Q: The target is an antibiotic biosynthesis monooxygenase from Pseudomonas: MTIEQHLSCRARPGHEVATGTLLRRLAQVTRRAPGCLGCHLQAPSEATGAWRLTGLWISPEALWAASERPSPWLDELLREHCMTLRASTATLSRDARPAA

The starting binder is a nanobody, numbered sequentially: DVQLVESGGGLVQPGGSLRLSCAASGRADRIGATGWFRQAPGKAREFVVAIFRSRDGEDAVSLEGRFTISRDNAKNTVYLQINSLRPEDTAVYYCASSTDSAFLFGFGERKYQYWGQGTLVTVSS

Co-folded model of the target and the binder:
């Protein structure tokens, strides 16, 4: 069962470029993780004010295994550059491939 | 040395809303991440959403689909607002906290050291 991960990050004022740099590196590492089907990084819009990273994973177990790895970019992001960081998931319950 | 207490569960109609609270006490100053998990009857416990403490501990509100998570640092309380409730949202909801804010994405249950006892949310017509 595929699962989407979502990461939402609001940068501190003046830290937008640094935040983007770290999140692009995080996205690159995430794309290479076992079981990752894709990872997209979306820059803040006027409406959101937040960076959005969306990963697609072959299974919840694959996402969980990746989440156990250390992430020095995430630690730097939290410590130095972001006001908020949030994580969530959404199950893709209507896959295009039912048993037919 | 951190205690978590969930509250706010109950019986609600489909389409309704509910706000859950996770009050932290003890060494709550050491919390780097707070997550919400849920376990439906007969199912494995699943991750819902997490919020990570920033350096300055700001209050924050985020919308993640039907779930909004926020933190009140003065009260050491994290809130989960659940909107547009559906019968499949019926579950025991647990809050969990970790003193490690550096783990990737916050999804791994094993990274959370402290757990509440859970609060039951029942969505039925």

A: All structures and outcomes here are computed predictions, and real binding may differ.

Q: The first variant makes Ala50→His and Ser101→Lys in the binder. Ala50 shares a backbone hydrogen bond with target Ala87, and Ser101 grazes target Leu78. Is the pair expected to enhance or reduce affinity?

A: It is expected to reduce it. No reliable binding pose emerges, so neither replacement can be singled out.

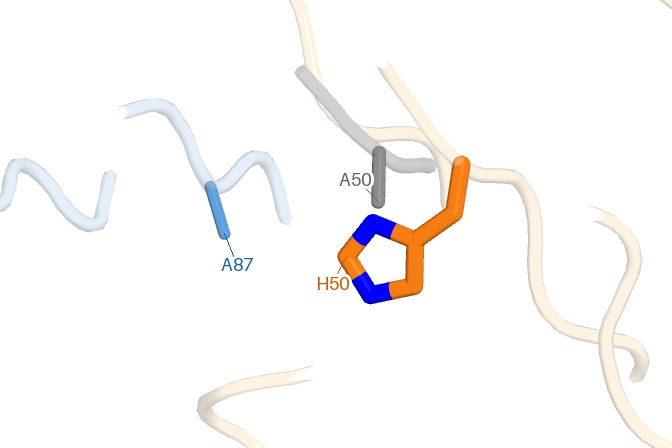
Ala50→His by target Ala87, with the old side chain gray, the new one orange and target residues blue. Dashes in these pictures mark polar contacts in a single prediction; the discussion ignores those that don't recur across predictions.

Q: Binder Phe107 rests against target Gln5, Leu63 and Ala87 through Thr89. Is Phe107→Tyr worth pursuing?

A: Not for binding, which is predicted to stay about level. Tyrosine keeps target Leu63 and Thr89 and trades the rest for Ile3 and Trp64, so the site seems to tolerate either ring.

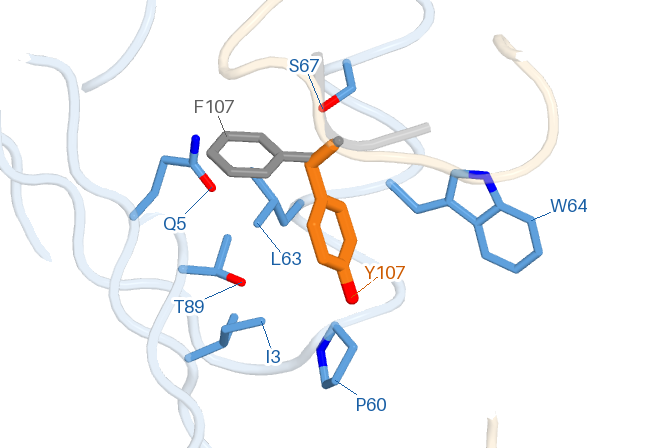
Phe107→Tyr among target Ile3, Gln5, Leu63, Trp64 and Thr89.

Q: Binder Glu58 brushes target Met83, and binder Ala102 sits against target Asp75. What is your best estimate for Glu58→Tyr with Ala102→Leu?

A: Binding weakens, by this estimate, and the pose is uncertain. Either larger side chain might crowd the interface.

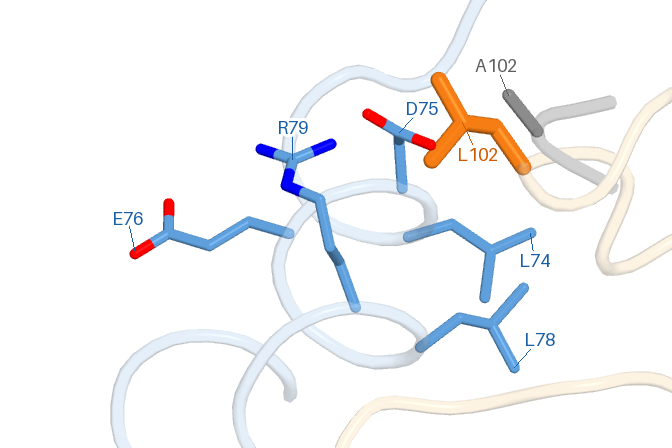
Ala102→Leu, laid onto the earlier design's pose, near target Asp75, Leu78 and Arg79.

Q: Binder Arg55 forms a salt bridge with target Glu80, near target Arg12. Binder Arg110 forms one with target Glu68 and lies against target Trp64. Is Arg55→Gly with Arg110→His an upgrade?

A: No, it's a predicted downgrade, without a dependable pose. Removing both positive partners of those glutamates is a plausible cause.

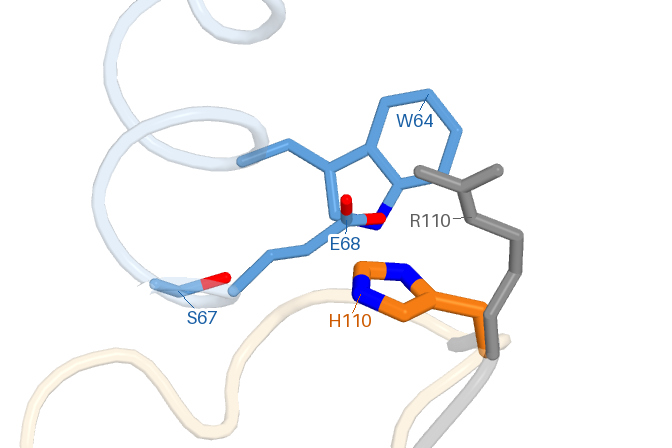
Arg110→His, laid onto the earlier design's pose, near target Trp64, Ser67 and Glu68.

Q: Binder Arg53 only skims target Leu78, and binder Gly106 has no lasting contact. Does Arg53→Ser with Gly106→Phe retain less affinity than the starting design?

A: No, it is predicted to hold far more, and becomes the best design so far. The pose shifts, Phe106 settles against target Leu78, Leu85 and Ala87, and Ser53 grazes target Met83 and Thr84. Covering that hydrophobic patch probably helps, though the serine may contribute too.

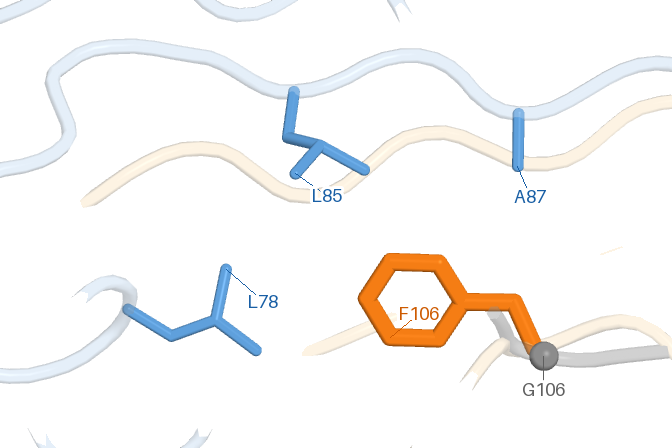
Gly106→Phe beside target Leu78, Leu85 and Ala87.

Q: Binder Ser53 has those light contacts, and binder Arg110 still pairs with target Glu68. True or false: Ser53→Leu with Arg110→Lys would boost affinity.

A: False; predicted affinity falls sharply. The pose moves, Leu53 makes only glancing contacts, and Lys110 loses the salt bridge despite keeping the charge. Binder Ser54 also loses its backbone bond to target Met83. Either replacement could be responsible.

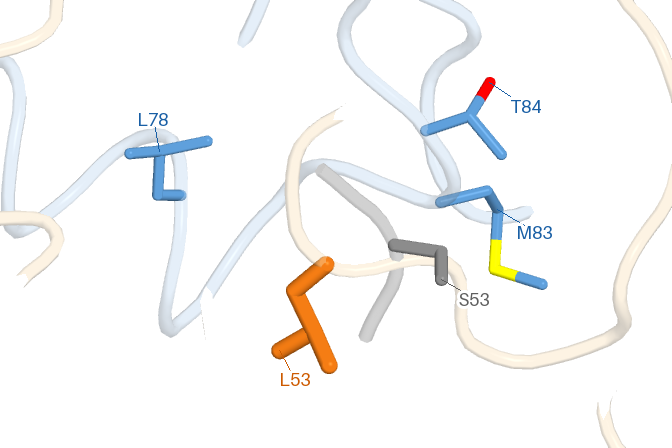
Ser53→Leu near target Leu78, Met83 and Thr84.

Q: Binder Glu58 has no stable contact in the best design so far. Is Glu58→Leu expected to enhance or reduce affinity?

A: It is expected to reduce it greatly, even though leucine packs against target Met83. The contacts don't explain this; perhaps this CDR2 position favors an acidic, water-facing residue.

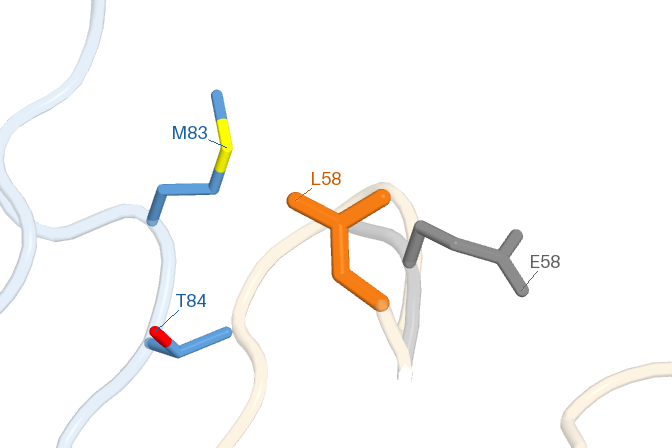
Glu58→Leu near target Met83 and Thr84.

Q: Binder Ala50 bonds to the backbone of target Ala87, while binder Phe107 touches target Gln5, Leu7, Leu63 and Ala87 through Thr89. Is Ala50→Gln with Phe107→Met worth pursuing?

A: No, it is predicted to bind much worse, with no trustworthy pose. Glutamine may crowd the backbone pairing, or flexible methionine may fill the ring's space poorly.

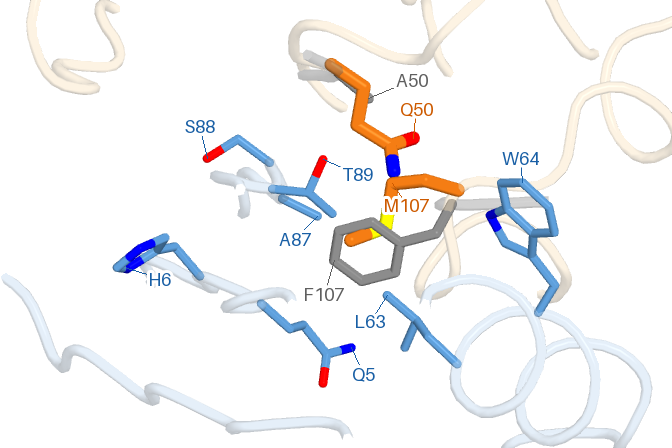
Phe107→Met and Ala50→Gln near target Gln5, Leu63, Ala87, Ser88 and Thr89.

Q: Binder Ser54 makes a backbone bond with target Met83, and binder Phe105 leans on target Leu26 and Ser67. Would you estimate that Ser54→Arg with Phe105→Asn strengthens, weakens or preserves binding?

A: It strengthens it, by this estimate, and both carry forward. Asn105 hydrogen-bonds to target Ser67, a suitably polar partner. Arg54 keeps the backbone bond, reaches the backbone of target Arg79, and lies against target Cys82, Met83 and the like-charged Arg12. This variant alone cannot divide the credit.

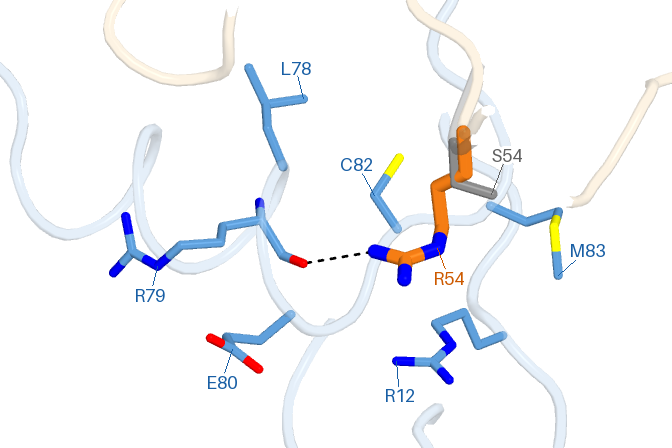
Ser54→Arg among target Arg12, Arg79, Cys82 and Met83.

Q: Binder Arg54 now holds those contacts with target Arg12, Arg79, Cys82 and Met83. Is the reversal, Arg54→Ser, an upgrade?

A: No, it's predicted to be a sideways move, so Arg54 stays. Serine keeps only the backbone bond to target Met83. The previous gain therefore seems to come mainly from Asn105, with charge repulsion possibly offsetting the arginine's extra contacts.

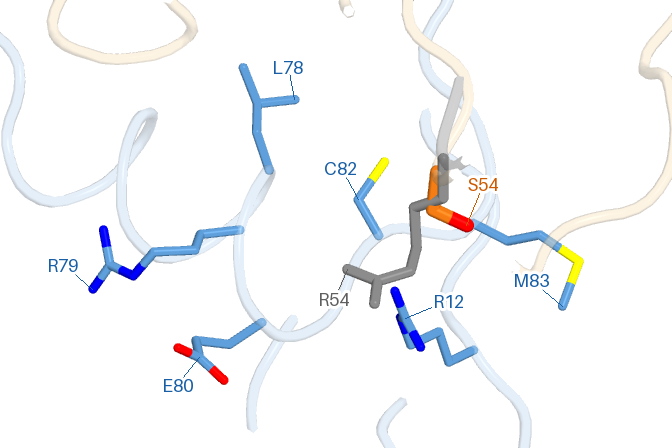
Arg54→Ser near target Arg12, Arg79, Cys82 and Met83.

Q: Binder Ser101 lightly touches target Asp75 and Arg79. Does Ser101→Leu retain less affinity than the best design so far?

A: No, it is expected to hold more, and it is kept. Leucine only brushes target Asp75 and Leu78, so the benefit may be indirect: binder Phe52 gains packing with target Leu85, and binder Val49 and Ser62 engage target Arg86.

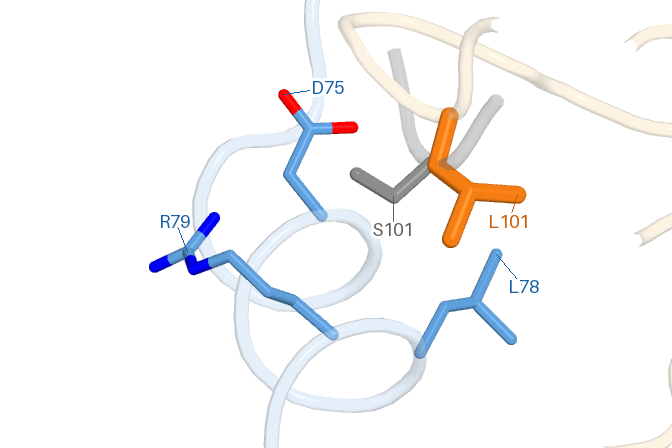
Ser101→Leu near target Asp75, Leu78 and Arg79.

Q: Binder Phe52 covers target Leu78, Cys82, Thr84 and Leu85, with a backbone bond to the last. Binder Glu58 has no lasting contact. True or false: Phe52→Val with Glu58→Asp would boost affinity.

A: False; modelled affinity goes down. Valine keeps the backbone bond but packs only against target Leu78, while Asp58 grazes target Thr84. The lost ring is the likelier cause.

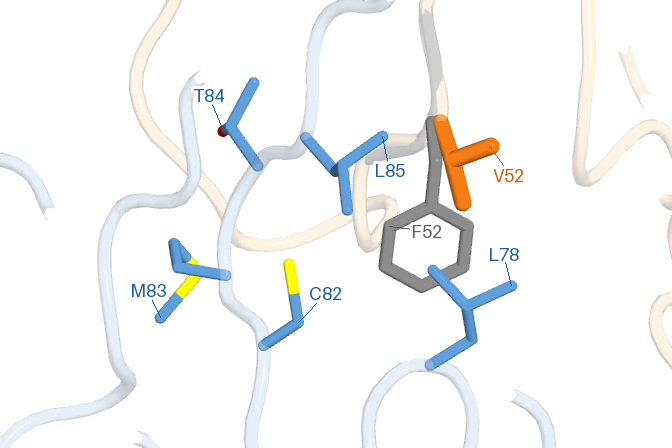
Phe52→Val beside target Leu78, Cys82, Thr84 and Leu85.

Q: Is Glu58→Asp alone, at that contact-free binder position, expected to enhance or reduce affinity?

A: It is expected to do neither, and Glu58 stays. Aspartate also remains clear of the target, and its tolerance fits a preference for an acidic residue here.

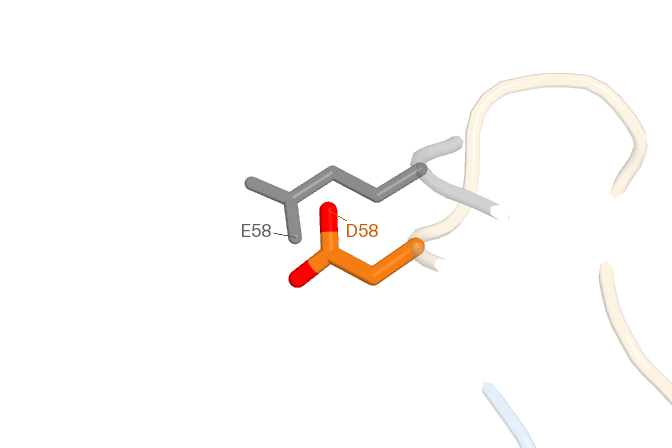
Glu58→Asp, with no target residue close enough to be drawn.

Q: Is Phe52→Val alone worth pursuing, where the binder's ring spans target Leu78, Cys82, Thr84 and Leu85?

A: No, it is predicted to bind worse. Valine reaches both target leucines but not Cys82 or Thr84, and binder Arg54 loses its backbone bond to target Met83. The larger ring probably fills this surface and steadies the neighboring loop.

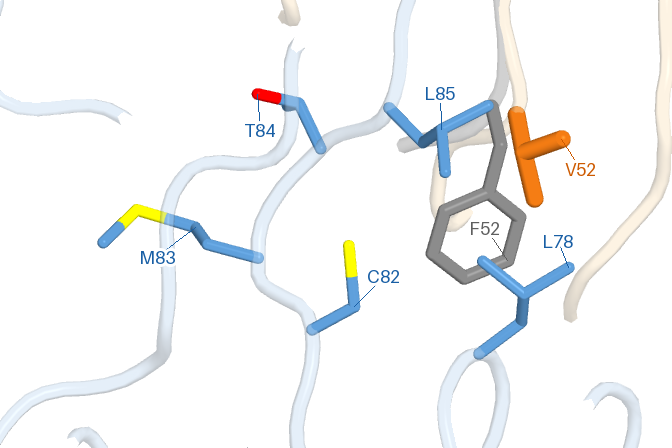
Phe52→Val on its own, beside target Leu78, Cys82, Thr84 and Leu85.

Q: Binder Gly108 skims target Ser67 and Glu68, and binder Phe52 has those same contacts. What is your best estimate for Phe52→Val with Gly108→Asn?

A: Binding weakens greatly, by this estimate. Asn108 hydrogen-bonds to target Ser67, but the binder's backbone bonds to target Asp75, Met83 and Leu85 disappear. The drop exceeds that with valine alone, suggesting CDR3 benefits from glycine's smallness or flexibility.

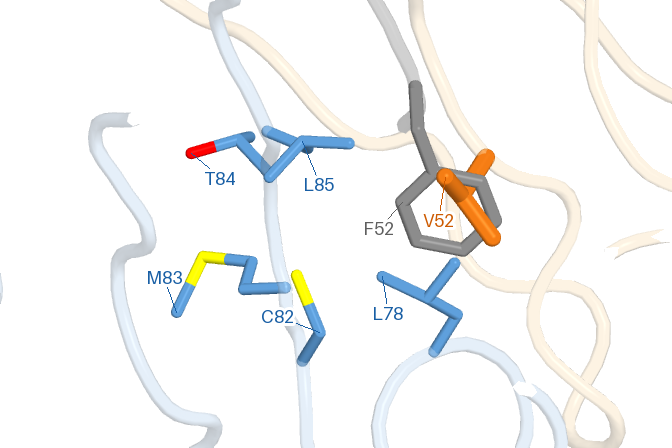
Phe52→Val, from the variant with Gly108→Asn, near target Leu78, Cys82 and Leu85.

Q: Binder Lys111 makes slight contact with target Glu68. Is Lys111→Tyr an upgrade?

A: No, it's a predicted downgrade. Tyrosine packs against target Glu68 and bonds to its backbone, but binder Glu64 and Phe67 lose backbone bonds to target Arg86, and binder Phe103 leaves target Pro70. Losing a positive charge near the glutamate may also matter.

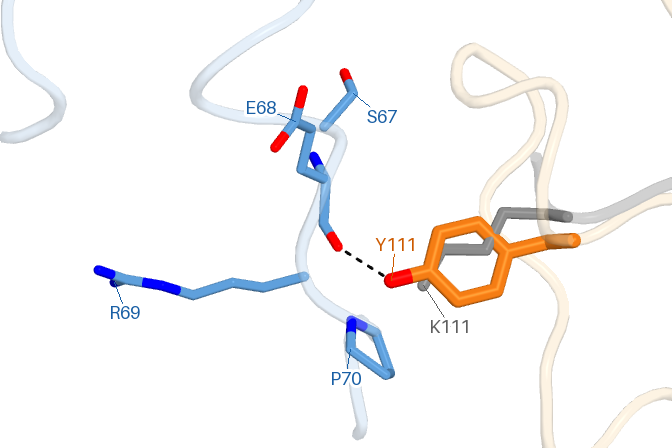
Lys111→Tyr near target Ser67, Glu68, Arg69 and Pro70.

Q: Which design is best overall?

A: The one carrying Arg53→Ser, Ser54→Arg, Ser101→Leu, Phe105→Asn and Gly106→Phe has a confidently modelled interface and is predicted to bind far better than the start: DVQLVESGGGLVQPGGSLRLSCAASGRADRIGATGWFRQAPGKAREFVVAIFSRRDGEDAVSLEGRFTISRDNAKNTVYLQINSLRPEDTAVYYCASSTDLAFLNFFGERKYQYWGQGTLVTVSS

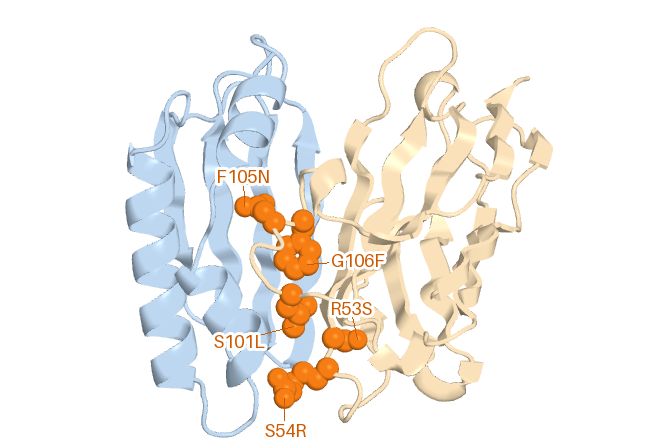
The final complex, with the target pale blue, the binder pale orange and side chains that differ from the start as orange spheres.

Q: What does this target want from a binder?

A: The predictions favor backbone pairing from binder positions 50, 52 and 54 to target Ala87, Leu85 and Met83, with aromatic rings covering the adjacent surface. Binder Phe52 and Phe106 meet target Leu78 and Leu85, while phenylalanine or tyrosine at 107 meets target Leu63 and Thr89. Around these, binder Ser62 and Glu64 hold target Arg86, and Glu64 also pairs with target Arg52.

On the binder, they also favor asparagine at 105, leucine at 101, an acidic residue at 58, glycine at 108 and lysine at 111, while 54 accepts serine or arginine. Ala50, Ser53 and Arg110 look safest left alone, though they were replaced only alongside other residues. The predictions argue against shrinking Phe52, placing leucine at 58, or adding a local contact at the expense of backbone bonds elsewhere.